Mutations at the interface of a minibinder for a NAC domain protein

The target was a NAC domain-containing protein from the Nepetoideae, a member of a family of plant transcription factors. The sequence used, possibly a single domain of the protein, was: MESQQELNLPFGYKFNPTSVELLEDYLIPKLKGEKLPSPYVMDLHVYDYEPPQLPFNVFKHARENESYFFTEDLRKNTVEESQIRTTPNGYWKVYKDDVPIHRGNEVIGFKTNLLFHDLHGNQTKFKMIEYRCRFPAITNTAKSYIVCRVKLMRG

The starting design was a 64-residue minibinder: MLELRIFGLQLWVDKAYAEEQQKVVNEFLDRDLEMWKEEGNDRRIKAVEEKRRIAEEVFKEVFQ

Co-folded model of the target and the binder:
């Protein structure tokens, strides 16, 4: 089993992708089954965990309390109001949906913003952005994926 | 300082460290180039070559 070693980069480099970079350099290649340019988007199904349990600060070149994950897109039915994503002990709630991501004049994907709530319904400081590719026909793998950016908002 | 972006990695190029930064950028791009050459992925190879061209321009500006 290959380890996903962090790149040996000098101080000053940060993984801080734009939405376009995240789609074009990570999500689309992942959907095509291609190798990725860096290991900073981890394979993990985020909805299996409460956000404090997620791996943050794993990479020295990641931003503090911010992580990116490939998560299998298990949503088939889009009929409902998928305004809630449940976890074992809480839930993510959508507060801004289907924001288009543009490359020039072309929409290449969408993002949805969510805020985590505990079992009691209390709002926490964990936020997520779900990034989706507009072009599902390019999927060359058995599974479809999204990217989830999770961040603890402080100060 | 000038910003250089390579596949989601952000670097603020600092004149005091630019020679080291350039070496590391080229090593990273060489690694990615080799990886995608092994896959025969011409589109990604061209993407690496375009990033190298951009990086060369940024470092040339810093070294002036």
């Amino acid at each position: 089993m290959e380890s996903q070693q962090e790149l040996n980069l000098p101080f000053g480099y940060k993984f801080n992708p734009t939405s376009v970079e995240l789609l074009e350099d990570y999500l689309i290649p992942k959907l095509k089954g291609e190798k990725l340019p860096s290991p900073y988007v981890m394979d993990l199904h985020v909805y299996d965990y409460e956000p404090p349990q997620l791996p943050f600060n794993v990479f020295k070149h990641a931003r503090e309390n911010e992580s990116y994950f490939f998560t299998e897109d298990l949503r088939k039915n889009t009929v409902e109001e998928s305004q809630i994503r449940t976890t074992p002990n809480g839930y993510w709630k959508v507060y801004k949906d289907d924001v288009p991501i543009h490359r020039g004049n072309e929409v290449i994907g969408f993002k949805t913003n969510l805020l985590f709530h505990d079992l009691h319904g209390n709002q926490t400081k964990f936020k997520m952005i779900e990034y989706r590719c507009r072009f599902p026909a390019i999927t060359n793998t058995a599974k479809s994926y999204i990217v989830c950016r999770v961040k603890l908002m402080r100060g | 300082m000038l910003e250089l972006r390579i596949f989601g990695l952000q670097l603020w190029v600092d004149k005091a460290y630019a020679e080291e930064q350039q070496k590391v950028v080229n090593e990273f791009l060489d690694r990615d180039l080799e990886m995608w050459k092994e896959e025969g992925n011409d589109r990604r190879i061209k993407a690496v070559e375009e990033k190298r061209r951009i990086a060369e321009e940024v470092f040339k500006e810093v070294f002036q």

The site lay near the target's N terminus. It comprised a loop running from L7 to T18, a helical stretch including E21, D25 and K32, and a further loop from G33 to Y40. The binder met it with a hairpin, formed by two strands and the turn at F7 and G8, and with two helices. All structures and binding effects described here were computed, not measured. Each mutant was made from and compared with the reference, the best design up to that point, which was initially the starting design.

The first mutant was D32G/R44L. Binder D32, in the first helix, rested against target P37, while R44, in the second, formed a salt bridge with target D25. Predicted affinity fell. G32 made no persistent contact, and L44 only grazed target E34. The lost contacts, or a helix loosened by glycine, could have been responsible.

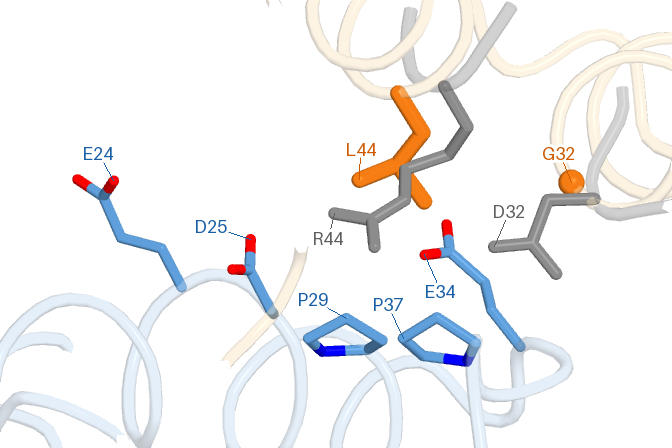
D32G/R44L near target D25, E34 and P37, with old side chains in gray, new ones in orange and target residues in blue. Only one of the repeated predictions is pictured each time, with dashes for its possible hydrogen bonds; some don't hold up in repeat predictions, and the text doesn't count them.

G8H altered the hairpin turn, where the glycine backbone was hydrogen-bonded to that of target N16. The mutant underperformed severely in silico and could not be placed on the target with confidence. Glycine adopts backbone angles that other residues disfavor, and this turn may have needed that freedom or lacked room for a side chain.

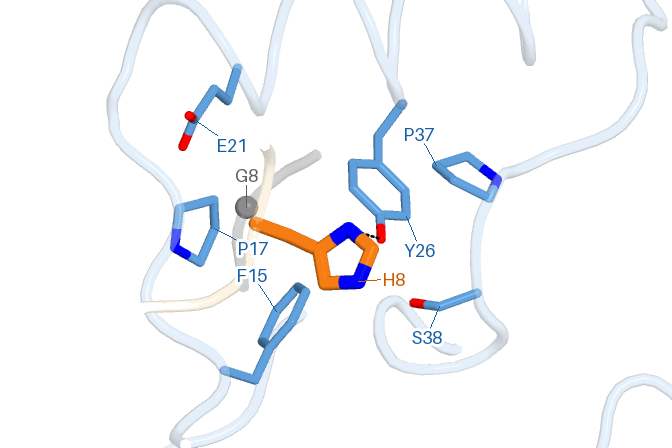
G8H with target F15, P17, E21 and Y26.

R44Y replaced the binder arginine that paired with target D25. This was expected to reduce affinity greatly. The tyrosine hydrogen-bonded to the backbone of target E24 and lay against P29, while binder F28 and W36 gained packing. The contacts did not readily explain so large a loss, although a rigid ring may have fitted poorly between the partners.

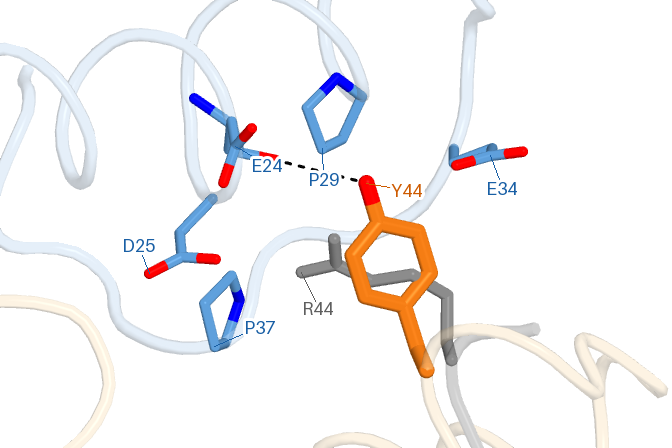
R44Y with target E24, D25 and P29.

R44L, on its own, removed the same salt bridge to target D25. Predicted affinity was essentially unchanged. The leucine settled against target K35 and P37, and binder R5, F28 and R43 gained contacts as D32, M35 and W36 lost some. The salt bridge therefore appeared replaceable, which implicated D32G, alone or in combination, in the earlier double mutant's decline.

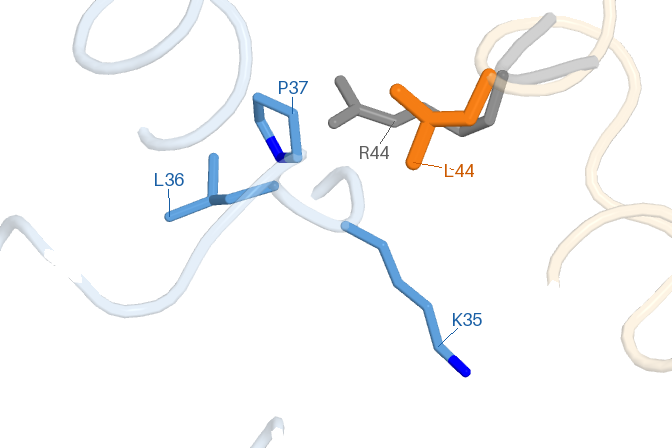
R44L with target K35, L36 and P37, the old binder laid onto the new pose.

F7Y/G8L changed both turn residues. Binder F7 lay against target D25 and P37 and hydrogen-bonded through its backbone to Y26, while G8 paired with target N16. Predicted affinity dropped sharply. No reliable pose emerged, as with G8H, so losing the glycine may have been sufficient, and the tyrosine could not be judged separately.

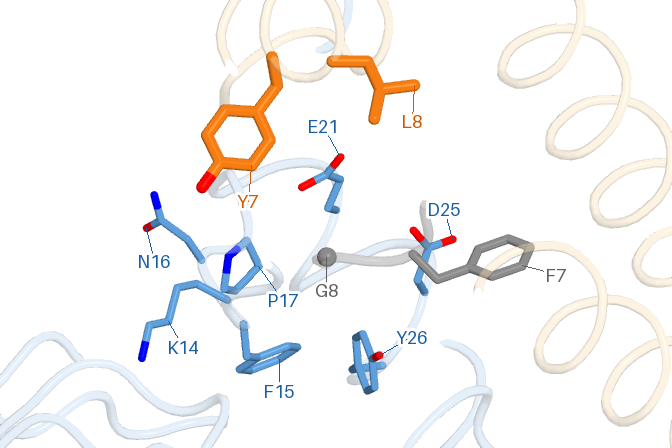
F7Y/G8L laid onto the earlier design's pose, with target N16, E21, D25 and Y26.

L9I/V24A combined mutations in the second strand and first helix. Binder L9 contacted target L9, F15 and Y40, and V24 contacted target L9, P10 and Y13. The mutant outperformed the reference in silico and took its place. I9 exchanged target F15 for Y13, and A24 kept P10 and Y13 but no longer reached target L9. Binder E20 now met target P10, and the V25 backbone hydrogen-bonded to target Y13. Isoleucine favors strands, and alanine may have let the helix sit closer, but neither mutation could be credited individually.

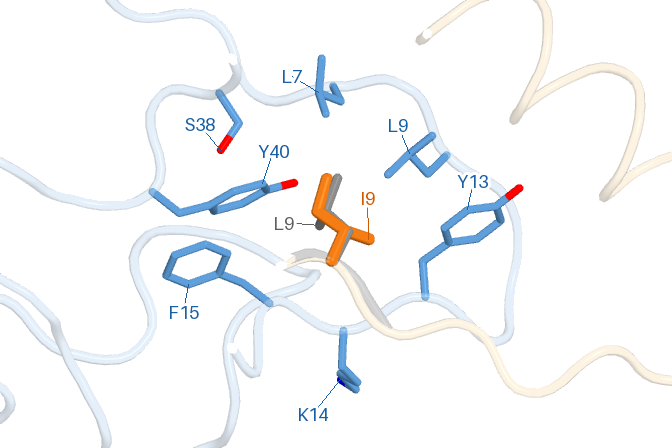
L9I with target L9, Y13, F15 and Y40.

F7L/L11A shortened two hydrophobic side chains in the hairpin, F7 against target D25 and P37, and L11 against target G12 and Y13. A large loss of affinity was predicted. L7 kept the partners of the phenylalanine, but A11 touched only target Y13. Despite some new packing by binder I9 and Q21, the backbone hydrogen bonds from Q21 and V25 to target Y13 disappeared, as did the contact of E20 with target P10. The smaller residues perhaps supported the first helix less well.

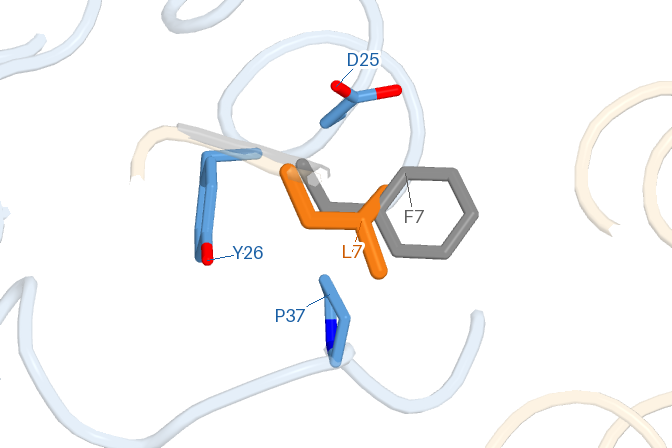
F7L with target D25, Y26 and P37.

G8R/V25L changed the glycine paired with target N16 and the valine that packed and hydrogen-bonded against target Y13. It fell far below the reference in silico. The binding mode was again uncertain, consistent with a need for glycine in the turn, and the effect of V25L remained unknown.

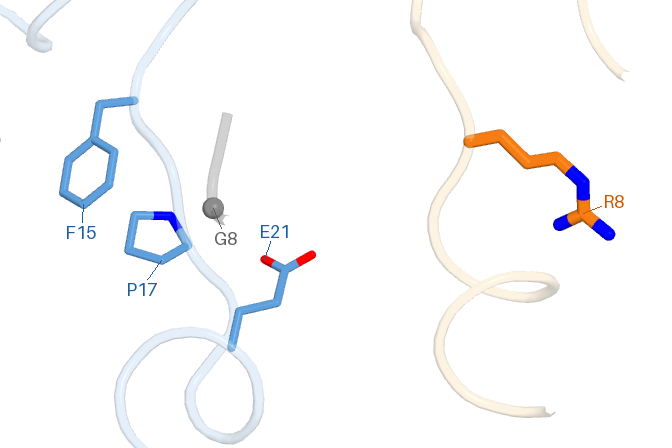
G8R laid onto the earlier design's pose, with target F15, P17 and E21.

Q10H/W36M affected separate parts of the interface. Binder Q10 paired with the backbone of target K14 and hydrogen-bonded to N16, while W36 hydrogen-bonded to the backbone of target K35 and rested on P37. The pair was expected to reduce affinity drastically. With no dependable pose, the cause could not be located, although histidine has a different reach from glutamine and methionine lacks tryptophan's hydrogen-bond donor.

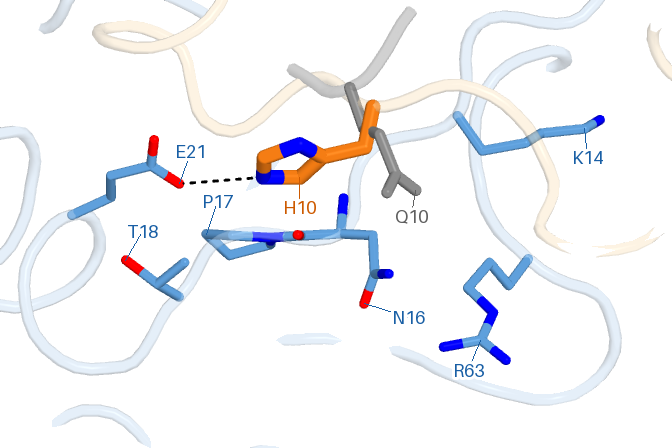
Q10H with target K14, N16 and T18.

E20P placed proline in the first helix, where the glutamate lay against target P10. Predicted affinity held steady. The proline scarcely reached target P10, and binder R31 gained a hydrogen bond to the backbone of target P37. The glutamate's contact seemed to contribute little.

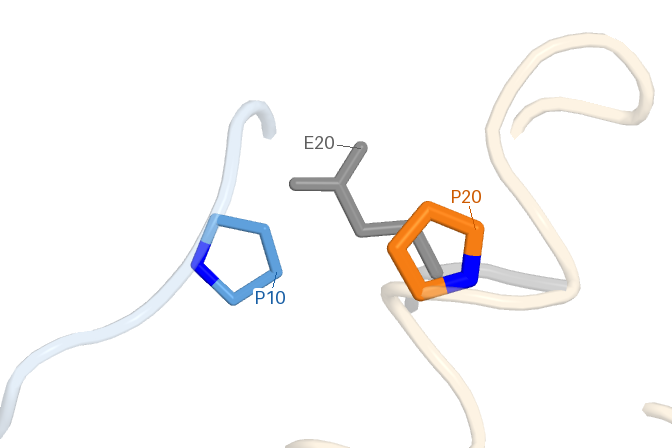
E20P with target P10.

M35K/W36F changed neighboring helix residues, the methionine lying on target K35 and the tryptophan engaging that residue's backbone and P37. The mutant underperformed by a wide margin in silico. The new lysine only brushed target E2, F36 made marginal contact with target K35, and binder R44 lost its salt bridge to target D25. Repulsion between the lysines, perhaps compounded by the missing hydrogen bond, may have dislodged this end of the helix.

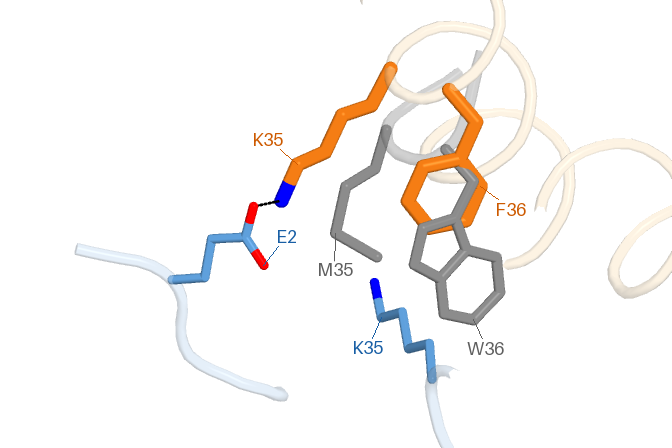
M35K/W36F with target E2 and K35, the old binder laid onto the new pose.

E20V substituted a small hydrophobic residue for the glutamate beside target P10. The computed result was about level with the reference. Valine retained the contact, and binder R31 again bonded to the backbone of target P37. Charge appeared unimportant at this position.

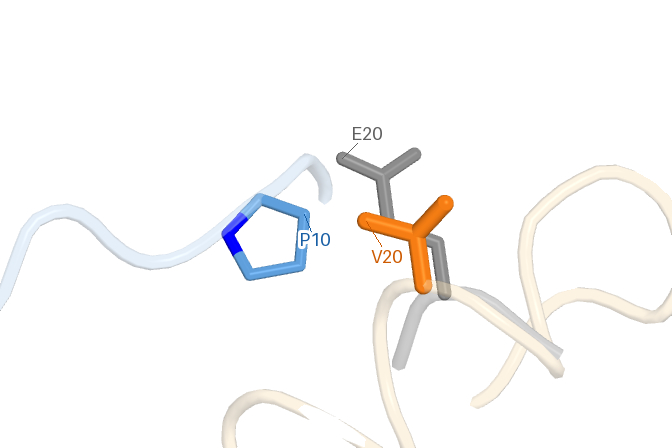
E20V with target P10.

W36Y exchanged the aromatic residue that hydrogen-bonded to the backbone of target K35 and rested on P37. Predicted affinity rose, and the mutant became the reference, carrying L9I/V24A with it. Y36 preserved the hydrogen bond but packed against target K35 instead of P37. Its narrower ring may have fitted this loop better while still offering a donor to the backbone.

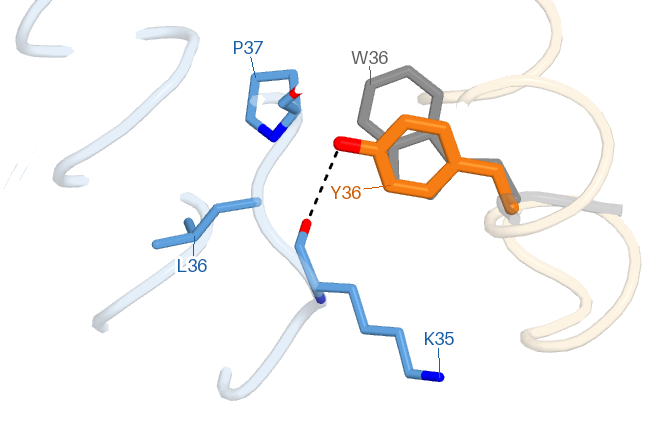
W36Y with target K35, L36 and P37.

F7S removed the ring that lay against target D25 and P37, at the position whose backbone bonded to target Y26. Predicted affinity fell steeply. Serine retained these partners, but binder Y36 lost its hold on target K35, and R44 left target D25 for P29 and E34. A new salt bridge from binder E38 to target K35 did not compensate. The phenylalanine probably filled space that kept the neighboring helices in position.

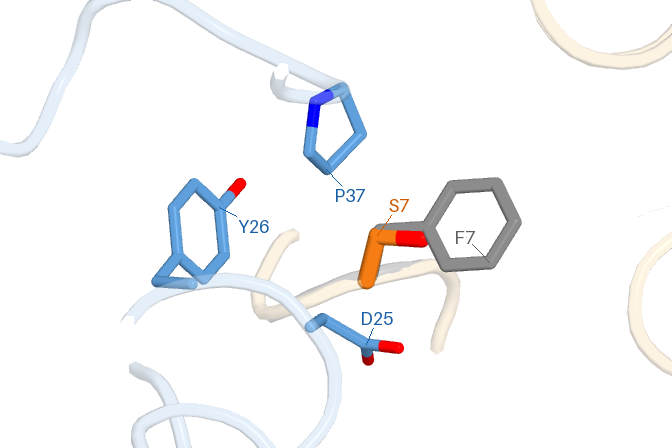
F7S with target D25, Y26 and P37.

I9L/R44Y restored leucine where I9 touched target L9, Y13 and Y40, and replaced the arginine paired with target D25. The combination was expected to reduce affinity. Binder L9 returned from target Y13 to F15, and Y44 again met the backbone of target E24 and P29. Since R44Y had been unfavorable alone, the result did not establish a preference for isoleucine.

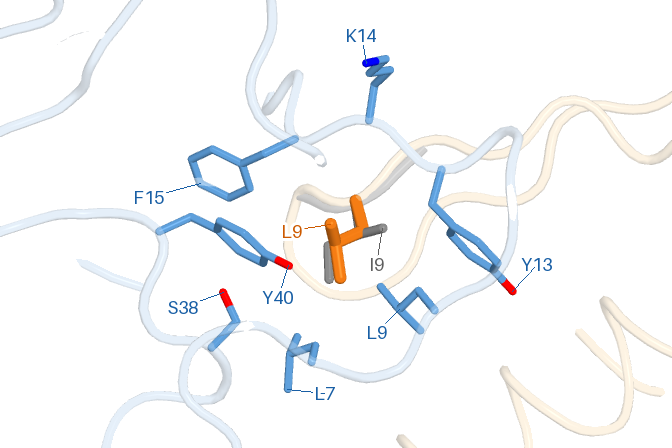
I9L with target L9, Y13, F15 and Y40.

E20D/Y36F shortened the acid beside target P10 and removed the hydroxyl from the tyrosine bonded to target K35. The mutant performed much like the reference in silico. D20 hardly touched target P10, and F36 lay on target P37 without the hydrogen bond. Binder Q21 bonded to the backbone of target F11 and F28 reached target S38, whereas I9 lost target L9 and R44 traded its salt bridge for target P29. The hydroxyl was thus dispensable in this setting, casting suspicion on M35K in the earlier M35K/W36F mutant.

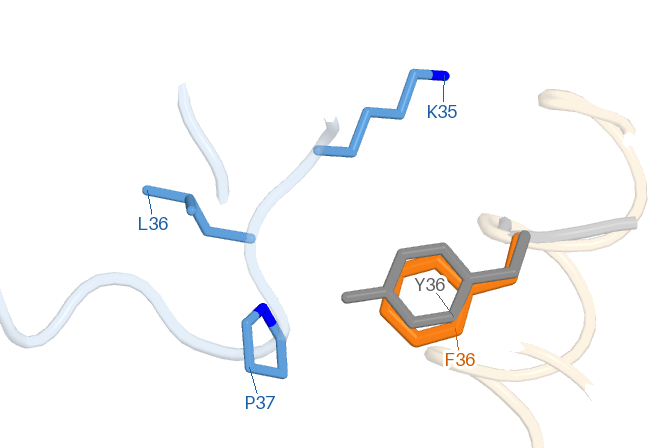
Y36F with target K35, L36 and P37.

Q21S changed a helix residue whose backbone hydrogen-bonded to target Y13. No appreciable change in affinity was predicted. Serine both bonded to and packed against that tyrosine, while binder A24 gained target L9 and R31 lost target L7. A small polar residue seemed adequate here.

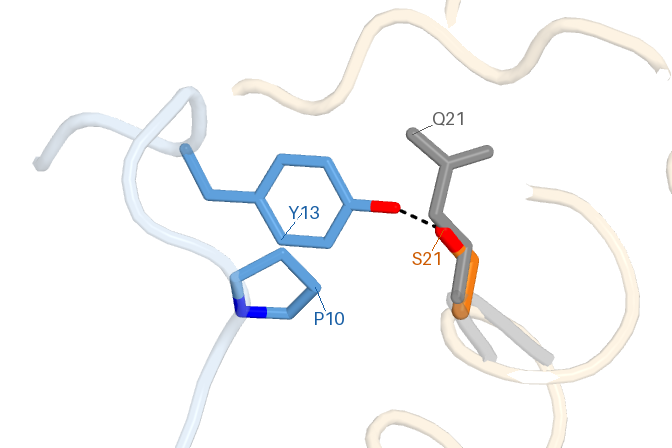
Q21S with target P10 and Y13.

L11M replaced the strand leucine lying on target G12 and Y13. Predicted affinity neither rose nor fell noticeably. Methionine kept only target Y13, and binder R31 lost target L7. A similarly sized hydrophobic side chain apparently served equally well.

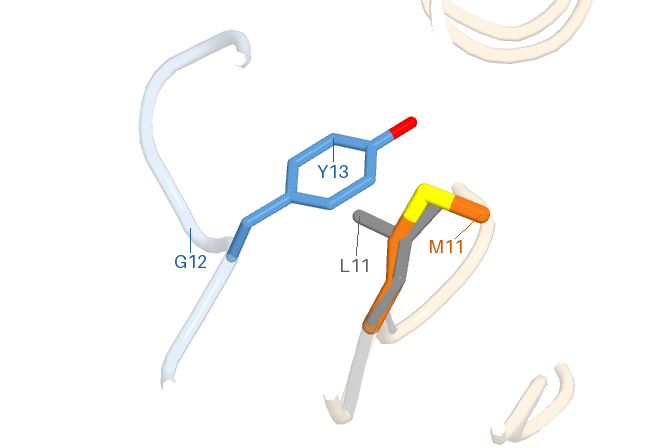
L11M with target G12 and Y13.

The best design overall was L9I/V24A/W36Y, which had a confidently modelled interface and far outperformed the starting design in silico. Its sequence was: MLELRIFGIQLWVDKAYAEEQQKAVNEFLDRDLEMYKEEGNDRRIKAVEEKRRIAEEVFKEVFQ

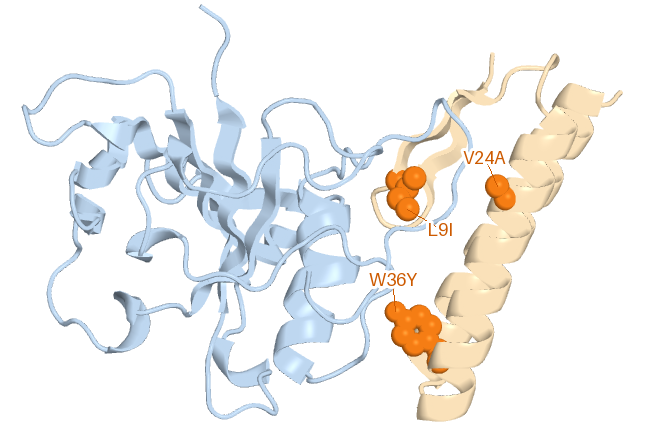
The final complex, with the target in pale blue, the binder in pale orange and side chains that differ from the start as orange spheres.

Taken together, the predictions favored a hairpin with glycine at position 8, phenylalanine at 7 against target D25 and P37, and R5 and Q10 left in place to engage target K14, N16 and E21. The hydrophobic patch around target L9, P10, Y13 and Y40 was best served by binder I9 and A24 together, with leucine or methionine at 11. Beside target K35 and P37, the predictions favored an aromatic residue at 36, tyrosine over tryptophan, with M35 and D32 retained. Binder position 20 tolerated varied side chains, 21 accepted serine, and 44 accepted leucine in place of arginine. The mutations to avoid were any tested replacement of G8, serine at 7 and tyrosine at 44, along with the pairs F7L/L11A, Q10H/W36M, M35K/W36F and D32G/R44L.